Engineer: The target is a pyridoxamine 5'-phosphate oxidase family protein from Pseudonocardia, and the binder is a nanobody.

Target sequence: MGSFEALSRDECLRLLARSATGRLGVVVGHYPLIFPVTYALDGDLVTIRSGPGTKFTASQYANVSFQVDQTEPSGHAAWSVLVLGAASIPDISDPAEVQRLEQLGIRPVAPGDKPLWIQVVPEHITGRRVVADESGGAFDPRGYLGLYY

Starting nanobody: DVQLVESGGGLVQPGGSLRLSCAYSGSTYPIKYMDWYRQAPGKERELVAGIIFLRISSADSTNYADSVKGRFTISRDSAKNTVYLQMNSLKPEDTAVYYCNAHLKIDNRPVDYWGQGTQVTVSS

The two are predicted to dock like this:
Amino acid sequence: MGSFEALSRDECLRLLARSATGRLGVVVGHYPLIFPVTYALDGDLVTIRSGPGTKFTASQYANVSFQVDQTEPSGHAAWSVLVLGAASIPDISDPAEVQRLEQLGIRPVAPGDKPLWIQVVPEHITGRRVVADESGGAFDPRGYLGLYY
Amino acid sequence: DVQLVESGGGLVQPGGSLRLSCAYSGSTYPIKYMDWYRQAPGKERELVAGIIFLRISSADSTNYADSVKGRFTISRDSAKNTVYLQMNSLKPEDTAVYYCNAHLKIDNRPVDYWGQGTQVTVSS
């Protein structure tokens, strides 16, 4: 049996600040698509750099989801953070904005490619930490059913 | 290369106040969050207060160790590139070296920087 630990917004942001890859959820046609992405935080904005090799788009203001998880080094616990929010498409015709985005330290997708960015403006940030119980007690399915709640 | 310089430590009587400052410079990458830690002689370094730099929320996100809640306040002045720790109602148990710590991401890797520390002594 394991246990769940709800993470505060502060804990979630600290975890997001220290990770580099995640998953962006976007509705395309009738399906929710999931794209592996590299990202950095711009304050509380999740900032994703995409390129020609893995192209995806979201309309300005479209509802999106973003998720990161990791197993802790001990192997006895894992955490997951879910961000729900709206897409914001930065104005790349503004050189000051491009410079600010470049300073976030997201590794370029390919040398010489034009950068494409999507920011997620968060409405909800939730997280869970799951700790494995060595006793083998009852499984609590809430950890994988709904990082949302 | 990020440099952190703490100041404002000193000797103070119980019940007194001090304001610590941590000036940061030299970073081309934005700082994600900063923390104050303290270490008393013979004890492990412990988190005192933290501040996450936010952009859209009306205020930065702050957190505190239980032992200092209600007495200490962390804040920042981005124009001066400085984070502050206002310490009120000081107790002898607050005696420690206080360290500033900054967290950034460079090329998708987390990077942490530490200051040299400033001594706070609370003694009658």
């Amino acid at each position: 049996m394991g246990s769940f630990e709800a993470l505060s917004r502060d804990e979630c942001l600290r975890l997001l600040a220290r990770s580099a890859t995640g998953r962006l959820g976007v509705v395309v046609g009738h399906y929710p698509l999931i794209f592996p992405v590299t990202y950095a935080l711009d304050g509380d904005l999740v900032t994703i750099r995409s390129g020609p090799g893995t192209k995806f788009t979201a309309s300005q203001y479209a509802n999106v989801s973003f998720q990161v998880d990791q197993t802790e080094p001990s192997g006895h616990a894992a955490w997951s953070v879910l961000v729900l929010g709206a897409a914001s498409i930065p104005d790349i015709s503004d050189p000051a904005e491009v410079q600010r985005l470049e300073q976030l330290g997201i590794r370029p997708v390919a040398p010489g490619d034009k950068p494409l960015w999507i920011q997620v403006v968060p409405e909800h940030i939730t997280g869970r930490r799951v700790v494995a119980d060595e006793s083998g007690g009852a499984f609590d399915p809430r950890g994988y059913l709904g990082l949302y709640y | 290369d990020v440099q952190l310089v703490e100041s404002g430590g000193g000797l103070v009587q119980p019940g007194g106040s001090l304001r610590l400052s941590c000036a940061y410079s030299g970073s081309t990458y934005p700082i994600k969050y900063m923390d104050w830690y303290r270490q008393a002689p013979g004890k492990e370094r412990e988190l005192v207060a933290g501040i996450i730099f936010l952009r859209i929320s009306s205020a930065d996100s702050t957190n505190y160790a239980d032992s200092v809640k209600g007495r200490f306040t962390i804040s920042r002045d981005s124009a001066k590139n400085t984070v502050y720790l206002q310490m009120n109602s000081l107790k002898p148990e607050d005696t420690a070296v206080y360290y500033c710590n900054a967290h950034l991401k460079i090329d998708n890797r987390p990077v942490d920087y530490w200051g040299q520390g400033t001594q706070v002594t609370v003694s009658s």

Where is the site?

Analyst: It spans a target helix carrying D10, R14, A17 and R18, a strand and turn from T38 to L45, and a helix end and loop from Q103 to R107. Numbering is sequential along each chain, with no antibody scheme. The structures are computed, so every binding effect is a prediction rather than a measurement.

Engineer: What is the net effect of I52→V/I106→V in the nanobody?

Analyst: A predicted gain in binding, so this mutant becomes the parent sequence. In CDR2, I52 rests against target D10, L13 and R14, while the smaller valine keeps only R14. In CDR3, position 106 gives up a faint contact with target G105. Binder K105 newly meets target R18, but other contacts disappear, so the gain has no clear explanation.

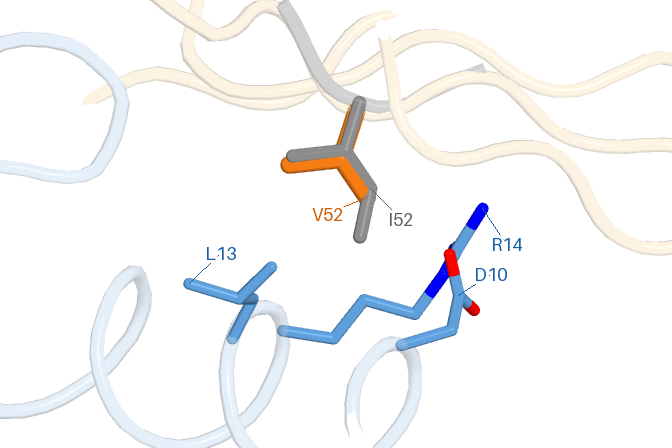
I52→V beside target D10, L13 and R14, with the old side chain gray, the new one orange and target residues blue. Dashes in these pictures mark polar contacts in a single prediction; the description keeps to bonds found in a majority of the models.

Engineer: Would P30→I/I51→E be worth keeping?

Analyst: No, predicted binding declines sharply, and no reliable pose emerges. P30 in CDR1 only grazes target Q103 and L104, as I51 in CDR2 does target R14. Such light contacts explain little, though the mutations may disturb the nanobody's own structure.

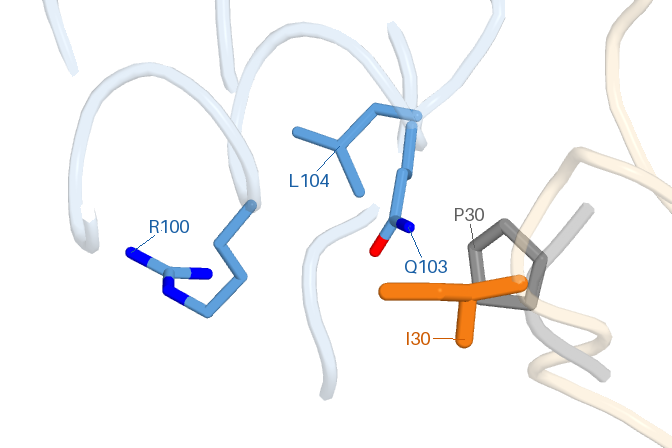
P30→I with target R100, Q103 and L104.

Engineer: Should H103→F/L104→G/K105→N bind worse than the parent sequence?

Analyst: No, it is expected to bind about the same, and the parent sequence stays. In CDR3, F103 trades histidine's hydrogen bond to target R18 for packing against A17 and R18. Binder position 104 has no lasting contact either way. N105 loses lysine's contacts with target R18 and the S19 backbone, so gains and losses may cancel.

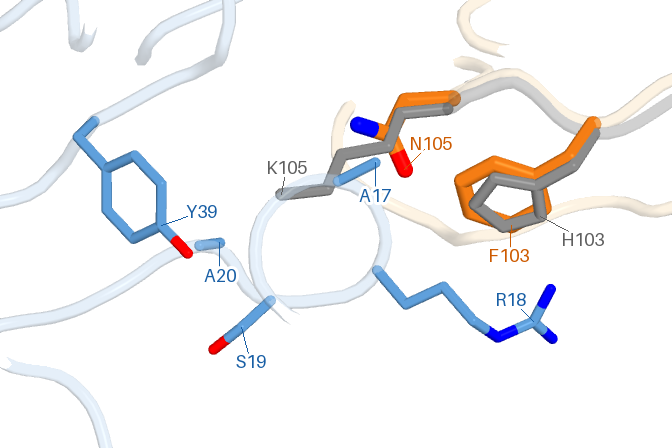
K105→N and H103→F with target A17, R18 and S19.

Engineer: Which direction does binding move with K32→L/F53→Q/K105→T?

Analyst: Steeply downward, in the prediction. Binder K32 and K105 lose their hydrogen bonds to the target backbone at L41 and S19, and their replacements lie against target D42 and A40. Position 53 skims target G43 either way. Binder Y33 and V52 also lose target R14, suggesting a shift away from the helix.

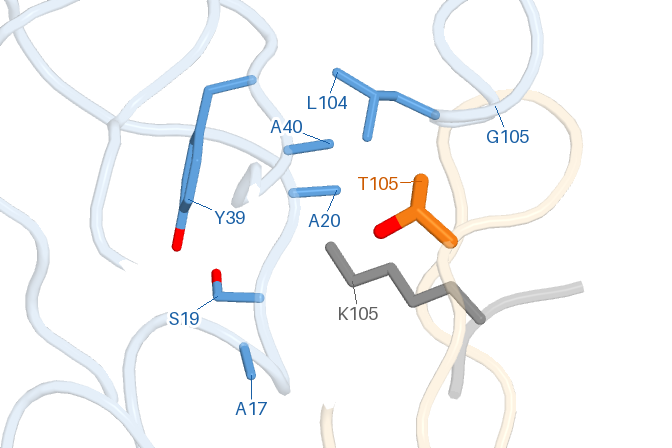
K105→T with target S19, Y39 and A40.

Engineer: Consider D35→H/K105→L. Does it raise, lower or preserve binding?

Analyst: It greatly lowers predicted binding, leaving no dependable pose. D35 in CDR1 forms a salt bridge with target R14, which a mostly neutral histidine is unlikely to maintain. Leucine's side chain cannot supply K105's hydrogen bond to target S19, so either loss could contribute.

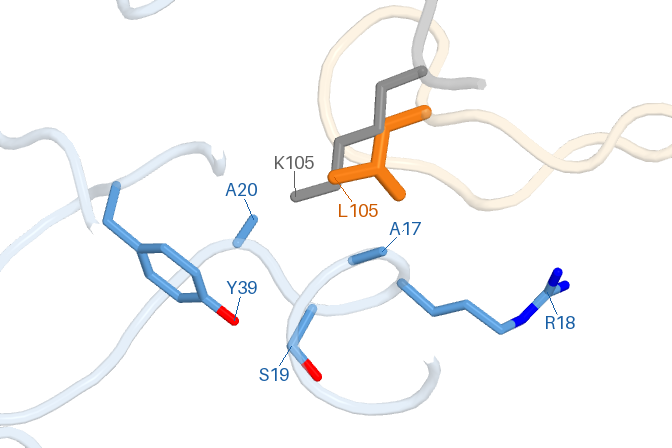
K105→L laid onto the parent's pose, near target R18 and S19.

Engineer: What is the net effect of T28→V/Y33→E/I51→V?

Analyst: A large predicted loss, with the nanobody's placement uncertain. Y33 in CDR1 lies across target R14, A17 and R18 and hydrogen-bonds to R18. Glutamate complements the arginines' charge but lacks the broad ring. Binder T28 and I51 hardly reach the target, making Y33→E the likeliest cause, though it is not isolated.

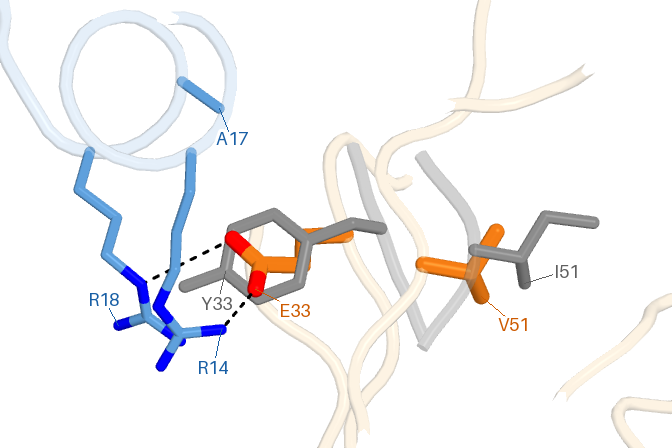
Y33→E and I51→V with target R14, A17 and R18.

Engineer: Is Y33→P/H103→Y/D107→Y worth adopting?

Analyst: No, modelled binding falls heavily, without a trustworthy pose. Proline removes the ring from the target helix and constrains the binder's backbone. The mutant also replaces H103, which hydrogen-bonds to target R18, and D107, which brushes target R107, so the blame may be shared.

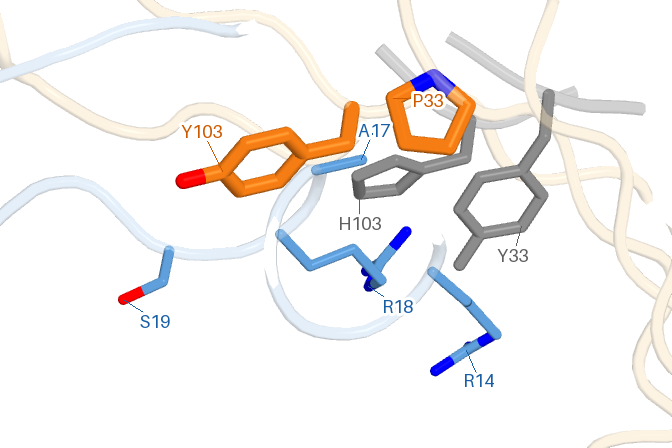
Y33→P and H103→Y with target R14, A17, R18 and S19.

Engineer: Should we expect G50→F/R55→L to bind worse?

Analyst: Yes, it is predicted to be far worse, and its pose is unresolved. R55 in CDR2 forms a salt bridge with target D42, lies against L45 and bonds to D44 through its backbone. Leucine removes possible repulsion from target R100 but sacrifices the bridge. Phenylalanine may also be too bulky for G50's place near target R14.

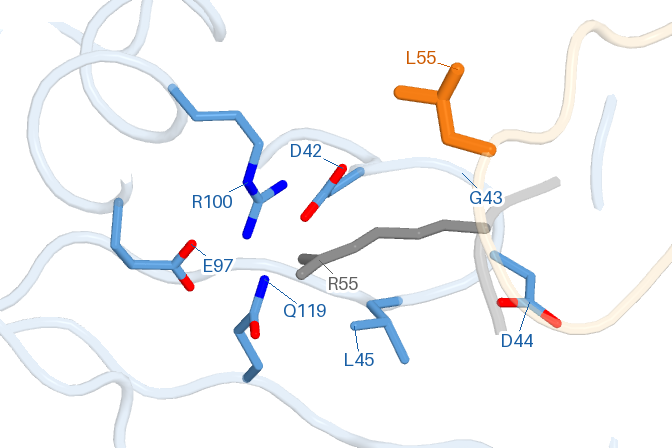
R55→L with target D42, D44, L45 and R100.

Engineer: Which way does Y33→A/K105→N move binding?

Analyst: Far downward, by prediction. A33 scarcely reaches target A17 and R18, and N105 makes only glancing contacts. Binder N63 loses its hydrogen bond to target D10, and binder D112 its salt bridge to target R18. Since K105→N is tolerated in an earlier combination, the missing tyrosine is the stronger suspect.

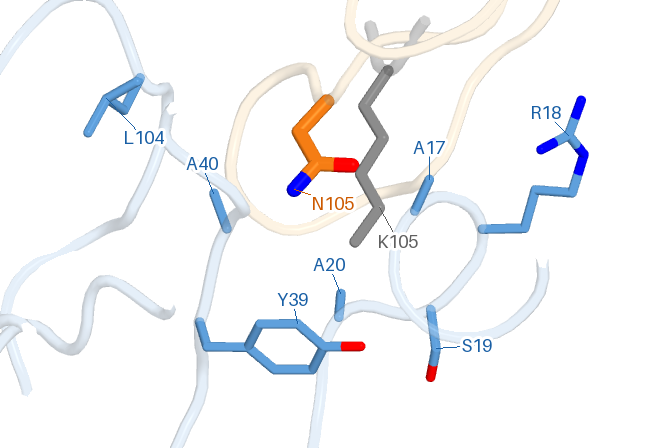
K105→N with target S19, Y39, A40 and L104.

Engineer: Does G50→M/L54→F/K105→R raise, lower or preserve binding?

Analyst: It lowers computed binding severely, and no convincing pose remains. In the parent sequence, G50 sits near target R14, L54 against D44, and K105 against R18 and S19. Every replacement is larger, so crowding is plausible even though arginine keeps the positive charge.

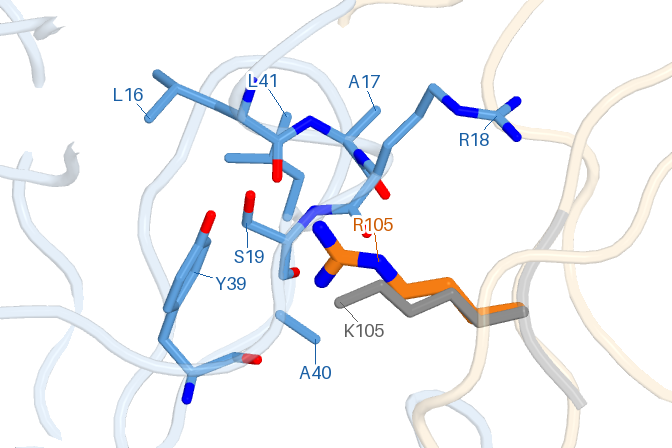
K105→R laid onto the parent's pose, near target R18, S19 and Y39.

Engineer: What does F53→N/I56→N do overall?

Analyst: It brings a large predicted loss and an uncertain pose. In CDR2, F53 only skims target G43, but I56 nestles against target D44 and L45 and makes a backbone hydrogen bond to D44. Asparagine could keep that bond in principle, but probably offers a poorer surface to the nonpolar leucine.

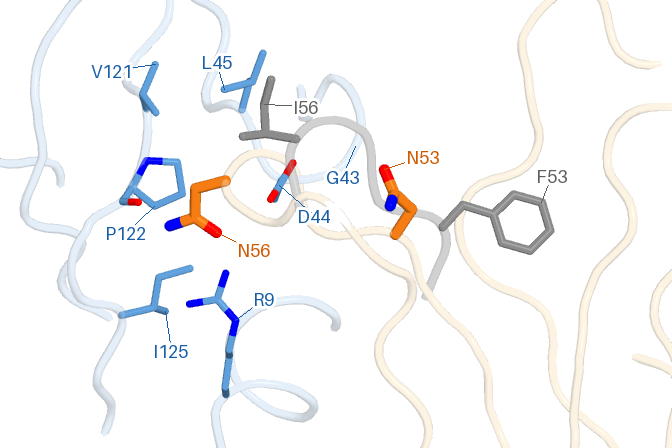
I56→N and F53→N laid onto the parent's pose, near target G43, D44 and L45.

Engineer: Would I51→G/K105→S/D112→Q be one to keep?

Analyst: No, expected binding drops steeply, with no reliable placement. Neutral glutamine cannot preserve D112's salt bridge to target R18, and serine is probably too short to reach target S19 as K105 does. Glycine at 51 may also loosen CDR2.

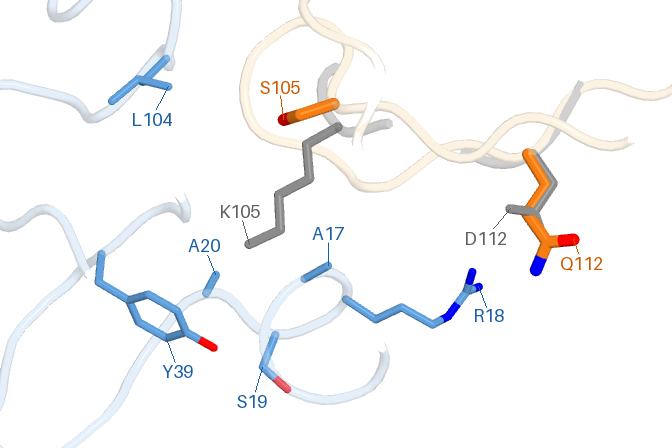
K105→S and D112→Q laid onto the parent's pose, near target R18, S19 and Y39.

Engineer: Should T28→N/P30→S/D107→N bind worse than the parent sequence?

Analyst: No, it is predicted to bind better, and it becomes the parent sequence. N28 grazes target Q103 as threonine does. S30 turns a light contact into a backbone-to-backbone hydrogen bond with Q103, plausibly because serine has the backbone NH that proline lacks. N107 pairs backbones with target G105, whereas D107 merely brushes target R107. Binder K32 and K105 also gain bonds to the target backbone at L104 and Y39. No single mutation can take the credit.

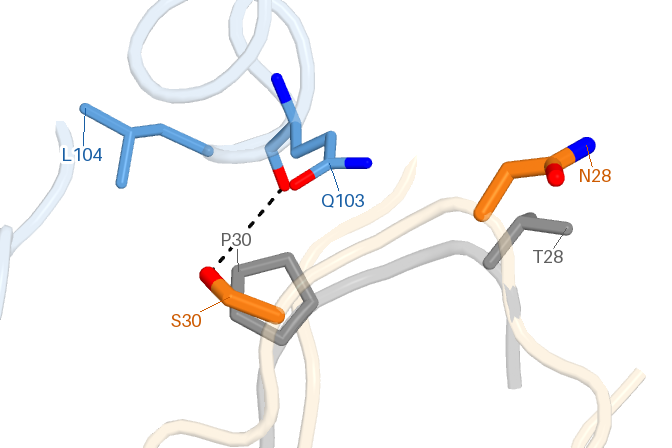
P30→S and T28→N with target Q103 and L104.

Engineer: Where does binding go with Y33→P/N107→R/N108→P?

Analyst: Sharply downward in the prediction, with no settled pose. Y33's packing on the target helix is removed again. Binder N107 and N108 both pair with the backbone of target G105, an arrangement that proline at 108 could disrupt.

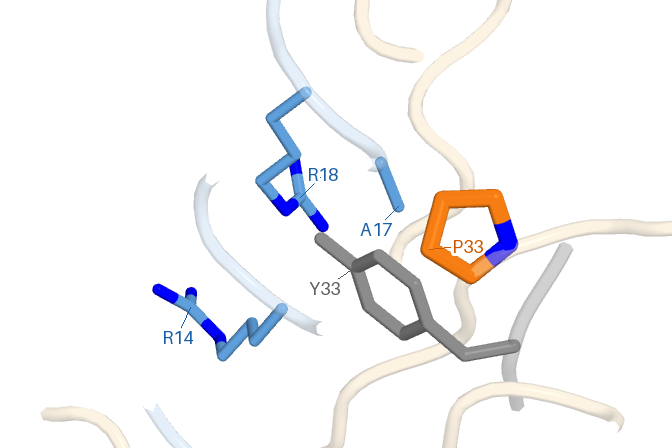
Y33→P with target R14, A17 and R18.

Engineer: Consider N28→E/I56→N/N108→I. Is binding raised, lowered or preserved?

Analyst: Predicted binding is much lowered, and the pose is unreliable. N28 is peripheral, but I56 provides nonpolar contact with target L45, and N108's side chain bonds to the backbone of target R107, which isoleucine's cannot. The polarity swaps may mismatch both places.

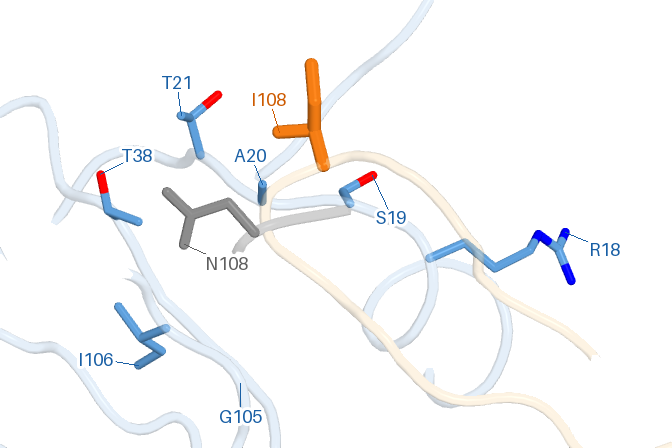
N108→I laid onto the parent's pose, near target A20, G105 and I106.

Engineer: Which design is best overall?

Analyst: The one carrying T28→N/P30→S/I52→V/I106→V/D107→N. It is predicted to bind far better than the start, with a confidently modelled interface.

Final sequence: DVQLVESGGGLVQPGGSLRLSCAYSGSNYSIKYMDWYRQAPGKERELVAGIVFLRISSADSTNYADSVKGRFTISRDSAKNTVYLQMNSLKPEDTAVYYCNAHLKVNNRPVDYWGQGTQVTVSS

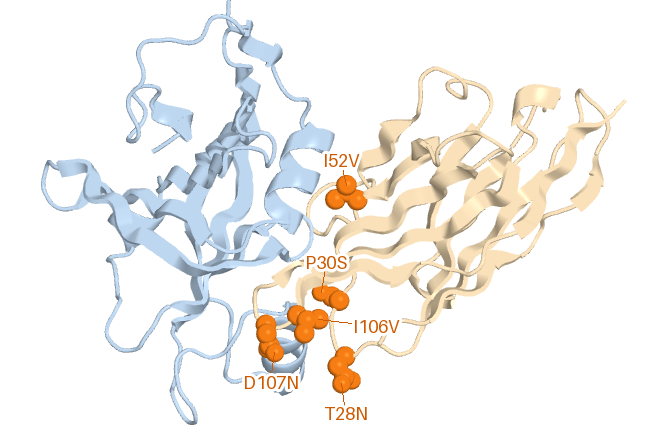
The final complex, with the target pale blue, the binder pale orange and side chains that differ from the start as orange spheres.

Engineer: What does this target want from a binder?

Analyst: Along the target helix, the predictions favor binder Y33 across R14, A17 and R18, a compact V52, and acidic D35 facing R14, with polar S61 and N63 meeting target D10. At the target's acidic turn, they favor binder R55 opposite D42, nonpolar I56 against L45, and S57 bonding to D44. Exposed target backbone suits the long lysines at binder 32 and 105 and backbone pairing from binder S30, N107 and N108.

They disfavor combinations that remove the ring at binder 33, neutralize 35, 55 or 112, enlarge G50, make 56 polar, or put proline or isoleucine at 108. Those mutations all come in groups, so each individual warning remains an inference.